# Fitting a minibinder around a tryptophan on an IrrE-like protein

A tryptophan on one helix of the target, an IrrE N-terminal-like domain-containing protein from Micrococcaceae, is surrounded by side chains from a 64-residue minibinder. All structures and binding changes described here are computed from modelled interfaces, not measured.

Target sequence: MGVRIEYIEGLTVSGQYFHYERRVEIKAGLAPIVERSVMAHEAAHAELRHQPEDRWCHAIQNERMASAMAGRRLINFHKFMELKGLGVDEKEMAAQLGVARGILRAYTWITAPAWDLAA

Starting binder: QRRRLSLRTILARLARAVERRLGIPVDRLSSRQHRRLYYAAQDILDDGGDDVTDDDIERAARRI

A model of the two together, with the target as the first chain:
Amino acid sequence: MGVRIEYIEGLTVSGQYFHYERRVEIKAGLAPIVERSVMAHEAAHAELRHQPEDRWCHAIQNERMASAMAGRRLINFHKFMELKGLGVDEKEMAAQLGVARGILRAYTWITAPAWDLAA
Amino acid sequence: QRRRLSLRTILARLARAVERRLGIPVDRLSSRQHRRLYYAAQDILDDGGDDVTDDDIERAARRI
């Protein structure tokens, strides 16, 4: 998608997408699972064509949607359901799915209609 | 109640703390500051679980 990627030491965020510059900044030195999750999250911003938002509520929604899309790309749904059925905690589930915990939280949120049958 | 402390709740608390500290509305923060808020809230959830205190929020707000 024509996006330039730059790794930056000491970045104050794990990553950020800059729409008009067609650029992603990634914090240098992230653990591999975290880096993969951050890259997928920023790529989701690019795919969704997110632009800078003036309103905090819109910025929040964009972040949630980017994390959810990253989750859909990175998380195998059947493995997710298996782990949920086993009752492992969020930290262990994220580790076994190979994603950052924030990605898992967003994925859980967006897929809830599909698996919350006991409610 | 079966709900856990949510990202939305943490973001709201953090945004209010930042507004108090800086004296400006959260909507006027830069895009980098909005991203710092989002990641700070995620870190709070990762670290605090059920035990997120006002001190946790204030400490995180100082880093925005």

That tryptophan, Trp56, meets the binder's Leu11, Val26, His34 and Leu37. The binder's second helix also reaches the target's loop around Val13 and a basic patch formed by Arg101 and Arg105. Each mutant is compared with the parent sequence, meaning the best design so far.

## V26G/D46E

V26G/D46E makes predicted binding much weaker. In the parent, loop residue Val26 rests against target Trp56, while Asp46 in helix 2 forms salt bridges with target Arg101 and Arg105. Glycine removes a hydrophobic side chain, and glutamate pushes the charge farther out. Either could matter, but the mutant cannot be placed reliably on the target.

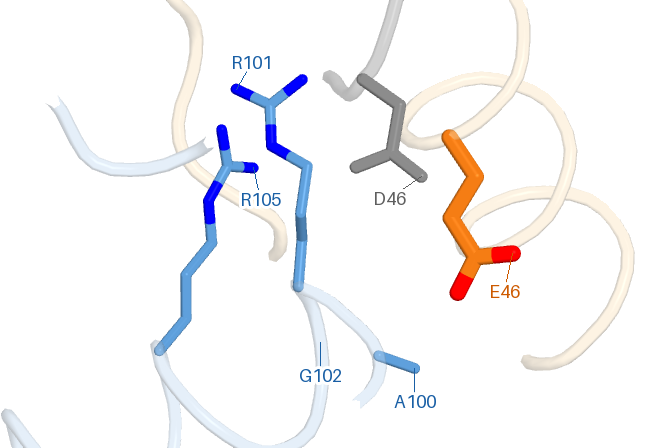
D46E near target Arg101 and Arg105, with the old side chain gray, the new one orange and target residues blue. Here and below, any dashes link polar atoms that lie close in one sampled model; only those that persist from model to model count as bonds in the text.

## L11E/D27Y

With L11E/D27Y, predicted binding is again far weaker. Leu11 in binder helix 1 lies against target Trp56 and Ile60. Asp27 in the binder's loop pairs with target Arg55 and hydrogen-bonds to the Trp56 backbone. The new contacts are uncertain, but placing a charge against nonpolar residues and removing the partner of Arg55 are both plausible costs.

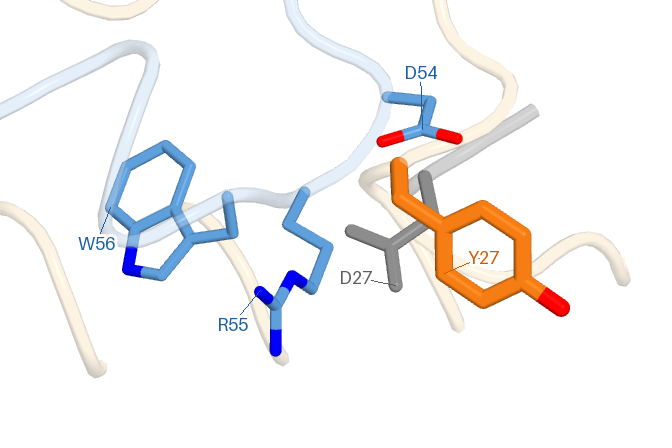
D27Y beside target Asp54, Arg55 and Trp56.

## R8P/Y39D

R8P/Y39D gives much stronger predicted binding and becomes the parent sequence. In binder helix 1, Arg8 has no steady partner, whereas Pro8 and its neighbour Leu7 now lean on target Arg64. In helix 2, Tyr39 contacts target Val13 and Ser14 and hydrogen-bonds to Glu42; Asp39 instead hydrogen-bonds to the side chain and backbone of Ser14.

A short carboxylate may suit this loop better than a bulky ring, though neither mutation is tested alone. Elsewhere, binder His34 gains contact with target Ala59, and binder Arg35 shifts its packing from target Gln16 and Glu63 to Val13.

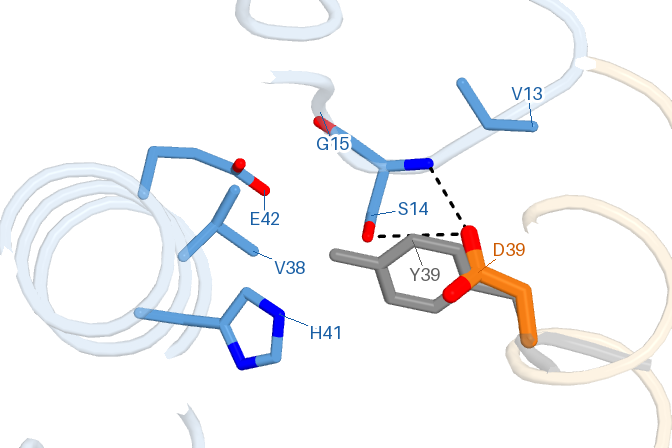
Y39D among target Val13, Ser14, Gly15 and Glu42.

## P8L/D27E

Predicted binding becomes far weaker with P8L/D27E. Binder Pro8 sits against target Arg64, and binder Asp27 engages target Arg55 and the Trp56 backbone. Leucine is larger and less constrained than proline, while glutamate keeps the charge but changes its reach. A poorer fit is possible at either site, although no dependable structure shows it.

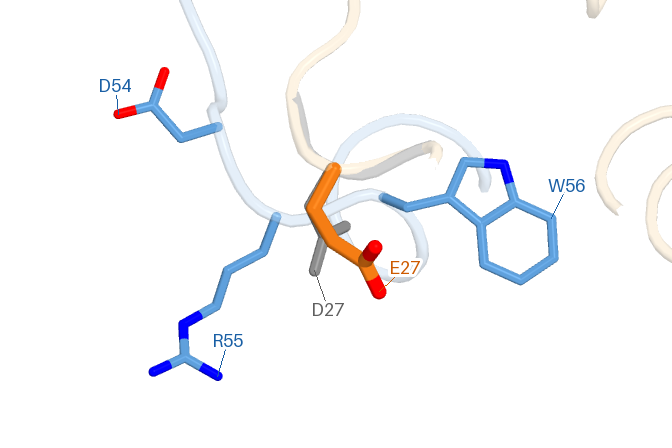
D27E with target Asp54, Arg55 and Trp56.

## L45I/D46G

The L45I/D46G mutant is predicted to bind much more weakly. In the parent's helix 2, Leu45 touches target Arg105, and Asp46 pairs with that arginine while also contacting Arg101. The mutant's placement is unresolved. Glycine removes the charge, and both glycine and the β-branched isoleucine favor a helix less than the residues they replace.

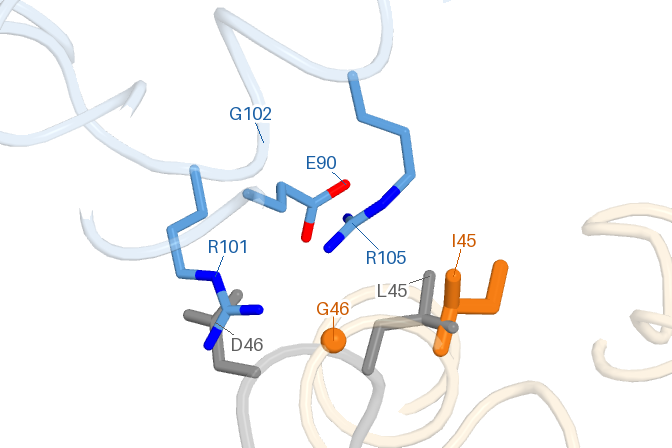
L45I and D46G near target Glu90, Arg101 and Arg105.

## Y38M/D46R

Y38M/D46R weakens predicted binding greatly, leaving no trustworthy bound arrangement. Tyr38 in binder helix 2 lies against target Ile60 and Glu63 and hydrogen-bonds to Ser67; methionine has neither its ring nor its hydroxyl. Arginine at binder position 46 would bring positive charge toward target Arg101 and Arg105, probably replacing attraction with repulsion.

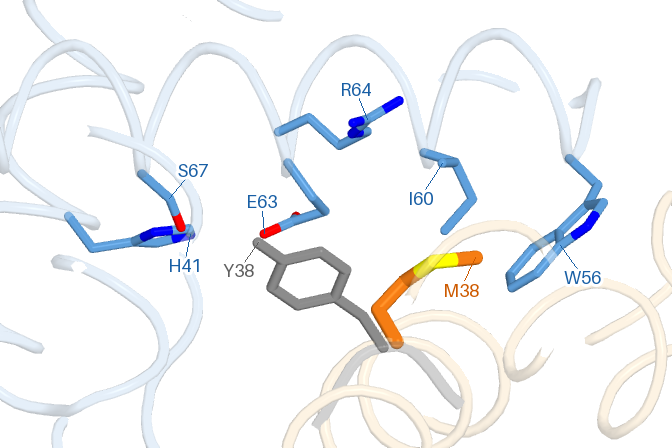
Y38M, laid onto the earlier design's pose, near target Ile60, Glu63 and Ser67.

## L37I/Q42N

Predicted binding is stronger with L37I/Q42N, and both helix 2 mutations join the parent sequence. Binder Ile37 meets target Trp56 as leucine does, and binder Asn42 retains glutamine's hydrogen bonding to target Arg105. Binder Leu7 and Ser31 actually loosen their contacts with target Arg64 and Gln16, respectively. The contacts therefore do not explain the gain from these conservative changes.

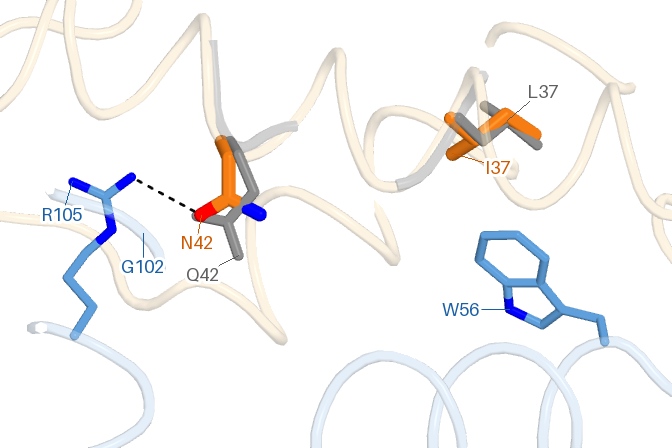
L37I and Q42N with target Trp56, Gly102 and Arg105.

## R35N/R36H

R35N/R36H leaves predicted binding much weaker. Arg35 in binder helix 2 forms salt bridges with target Glu42 and Glu63 and hydrogen-bonds to Ser14 and the Gly15 backbone. Binder Arg36 engages target Thr12 and Val13. Shorter, largely neutral replacements probably cannot sustain this network, though their own contacts cannot be assigned.

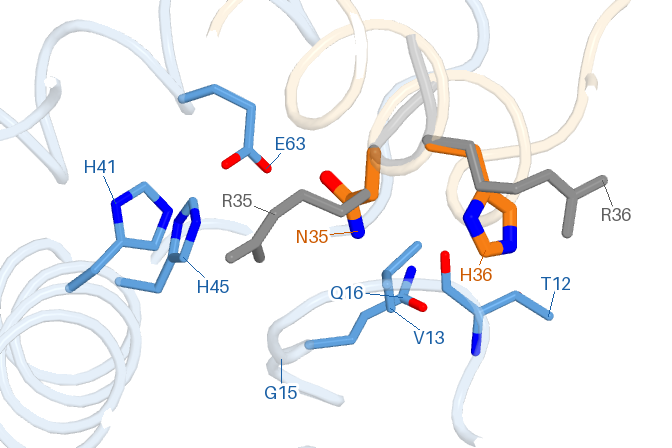
R35N and R36H, laid onto the earlier design's pose, near target Thr12, Val13, Gly15 and Glu63.

## V26F/R32N

For V26F/R32N, modelled binding is far weaker. Binder Val26 adjoins target Trp56, where phenylalanine may be too bulky. Arg32 in binder helix 2 lies along target Val13, hydrogen-bonds to Gln16 and pairs with Glu25, using length and charge that asparagine lacks. With no reliable complex, both explanations remain tentative.

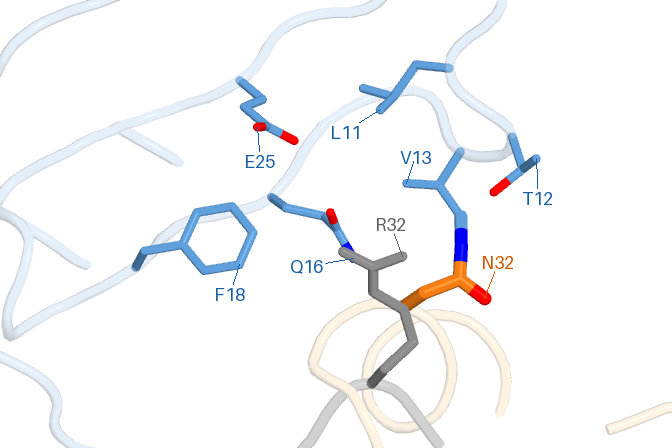
R32N near target Val13, Gln16 and Glu25.

## R4F/L7W

R4F/L7W leaves predicted binding about the same, so the parent stays. Near the binder's N terminus, Arg4 pairs with target Glu90 but also approaches the positive Arg101 and Arg105; Phe4 has no lasting contact. Binder Trp7 meets target Arg64 more fully than leucine does, while binder Pro8 loses that contact and binder Arg36 loses its hydrogen bond to target Thr12. Gains and losses may cancel.

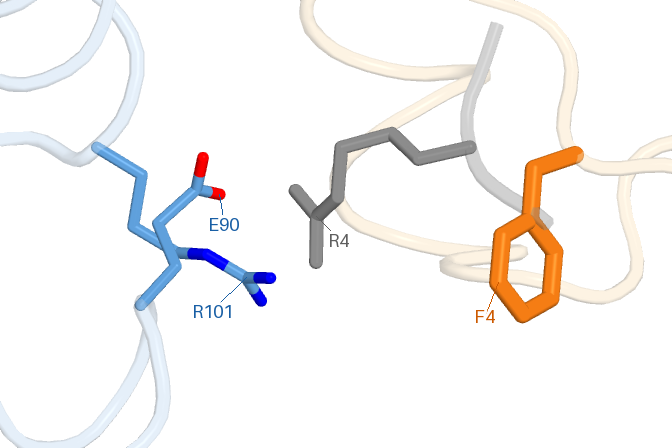
R4F with target Glu90 and Arg101.

## R32Q/R35H

Much weaker predicted binding follows R32Q/R35H. Binder Gln32 only grazes target Thr12 and Gln16, without arginine's salt bridge to Glu25. Binder His35 touches target Glu63 but loses the salt bridges and loop hydrogen bonds of Arg35. Binder Asp39 also lets go of the target's Ser14 backbone. This region appears to favor long, positive side chains.

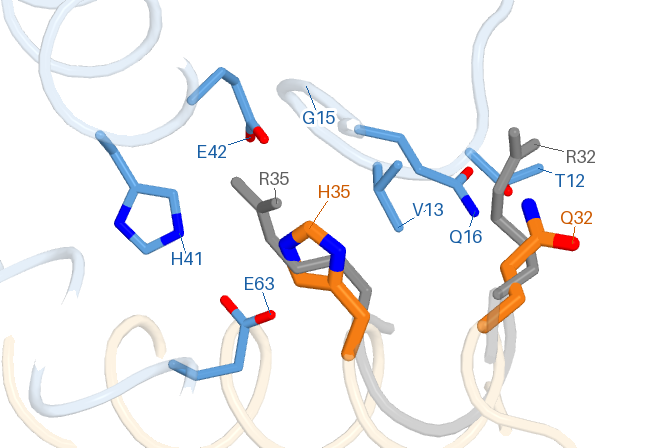
R32Q and R35H among target Thr12, Gln16, Glu42 and Glu63.

## A15T/Y38L

A15T/Y38L is predicted to bind far more weakly. In binder helix 1, Thr15 exchanges alanine's packing against target Trp56 for a hydrogen bond. Binder Leu38 touches target Trp56 and Glu63 but gives up tyrosine's contacts with Ile60, Arg64 and Ser67. Binder Arg35 also loses its salt bridge to target Glu63. These losses seem to outweigh the new hydrogen bonding, which includes binder Ser31 with target Gln16.

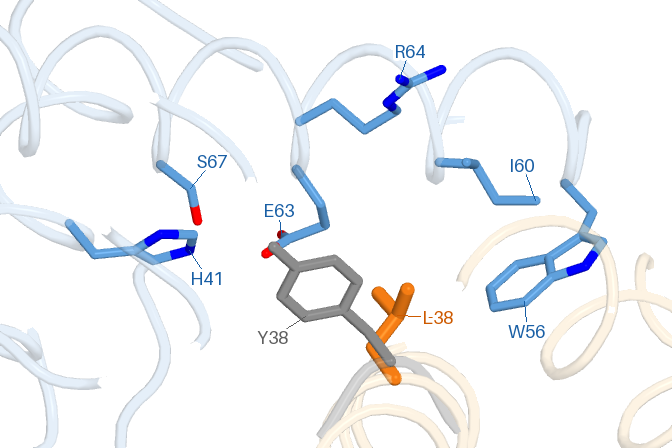
Y38L among target Trp56, Ile60, Glu63, Arg64 and Ser67.

## Y38I/D39F

With Y38I/D39F, computed binding is much weaker and the binder's position becomes uncertain. Isoleucine cannot reproduce the hydrogen bond from binder Tyr38 to target Ser67, nor can phenylalanine replace those between binder Asp39 and target Ser14. Purely hydrophobic side chains may leave these polar groups without partners.

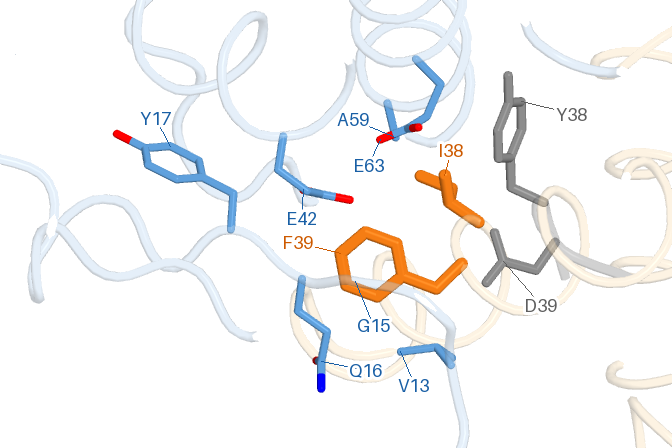
Y38I and D39F near target Val13, Gly15, Glu42 and Glu63.

## D27Q/N42Y

D27Q/N42Y sharply weakens predicted binding. In the parent, Asp27 hydrogen-bonds to the backbone of target Trp56, and binder Asn42 does so with target Arg105. Both replacements can form hydrogen bonds, but their extra length may spoil the geometry. No well-defined complex is available to confirm this.

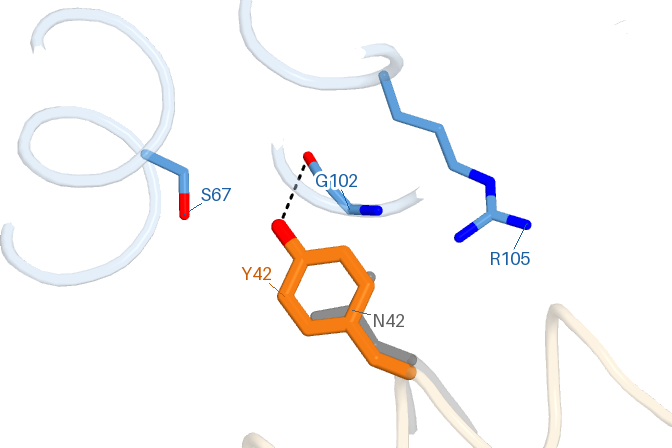
N42Y near target Ser67, Gly102 and Arg105.

## R35L/I37L

Predicted binding is far weaker for R35L/I37L. Binder Leu35 rests against target Val13, Gln16 and Glu63 but supplies none of arginine's salt bridges or hydrogen bonds. Binder Leu37 still meets target Trp56. Since earlier parents also carry Leu37, the loss of Arg35 is the likelier main cause, although the reversion may contribute.

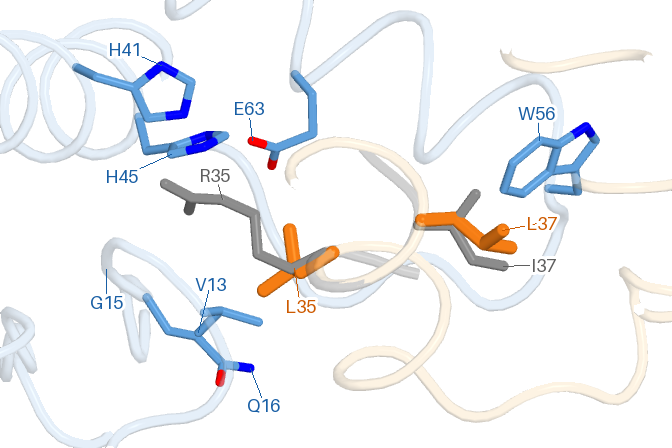
R35L and I37L with target Val13, Gln16, Trp56 and Glu63.

## S31T/D46Y

S31T/D46Y results in much weaker predicted binding. At position 31 in binder helix 2, serine and threonine alike only skim target Gln16, Pro52 and Glu53. Binder Tyr46 contacts target Arg101 and Gly102 and keeps the backbone hydrogen bond, but the salt bridges disappear. Binder Asn42 also stops hydrogen-bonding to target Arg105. The larger contact changes point to position 46, where packing seems a poor substitute for charge.

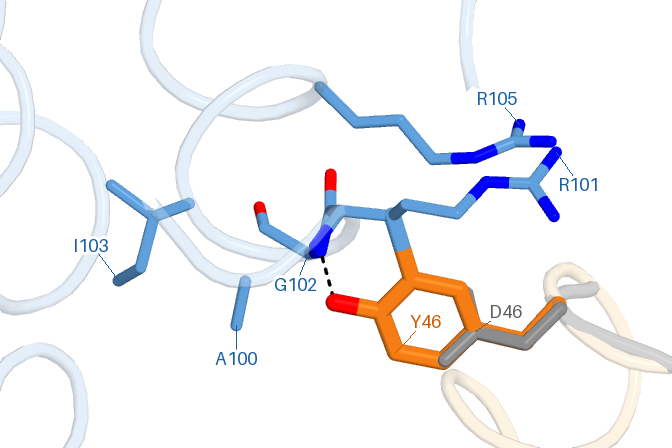
D46Y beside target Arg101, Gly102 and Arg105.

## R4E/L45M

Predicted binding is essentially unchanged by R4E/L45M, and the parent is kept. Binder Glu4 finds no steady partner, giving up both arginine's attraction to target Glu90 and its closeness to the target arginines. Binder Met45 lies against target Arg105 just as leucine does. Both changes appear tolerated, although opposing effects could be hidden.

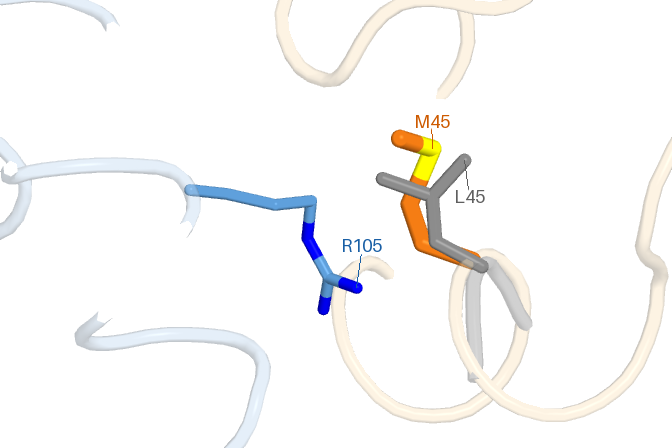
L45M beside target Arg105.

## The resulting design

The best design carries R8P/L37I/Y39D/Q42N, and its predicted binding is much stronger than that of the starting binder, with a confidently modelled interface.

Final binder: QRRRLSLPTILARLARAVERRLGIPVDRLSSRQHRRIYDAANDILDDGGDDVTDDDIERAARRI

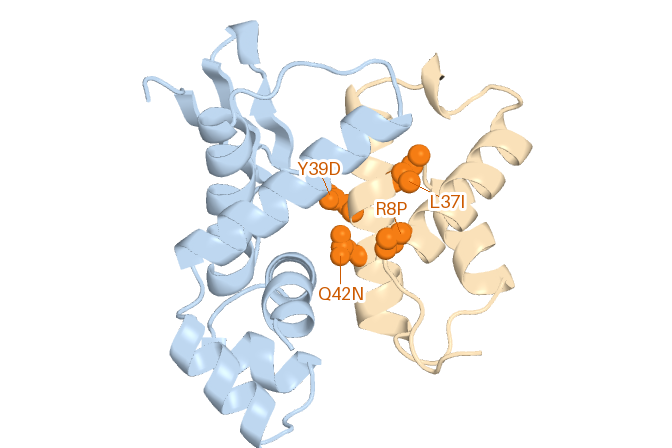
The whole final complex, with the target pale blue, the binder pale orange and side chains that differ from the start as orange spheres.

## What this target wants from a binder

Because the mutations come in pairs, preferences at single positions are inferences. Around target Trp56, the predictions favor modest nonpolar side chains, namely binder Leu11, Ala15, Val26 and Ile37, accompanied by His34 and a short Asp27 that reaches the target backbone. Nearby, they favor binder Pro8 against target Arg64, and binder Tyr38, whose ring lies along the target helix while its hydroxyl reaches Ser67.

Toward target Glu25, Glu42 and Glu63, the predictions favor the length and positive charge of binder Arg32 and Arg35. Binder Arg36 and the small, acidic Asp39 hydrogen-bond to the adjoining target loop. At target Arg101 and Arg105, the favored binder residues are a compact amide, Asn42, and a short acid, Asp46. Even the mutant carrying glutamate at 46 fares poorly, though it also lacks Val26.

Binder positions 4 and 7 appear more permissive, and position 45 seems to accept methionine. The predictions argue against putting charge into the nonpolar cluster, lengthening Asp27, replacing Tyr38 with a nonaromatic side chain, or trading the central salt bridges and hydrogen bonds for hydrophobic bulk.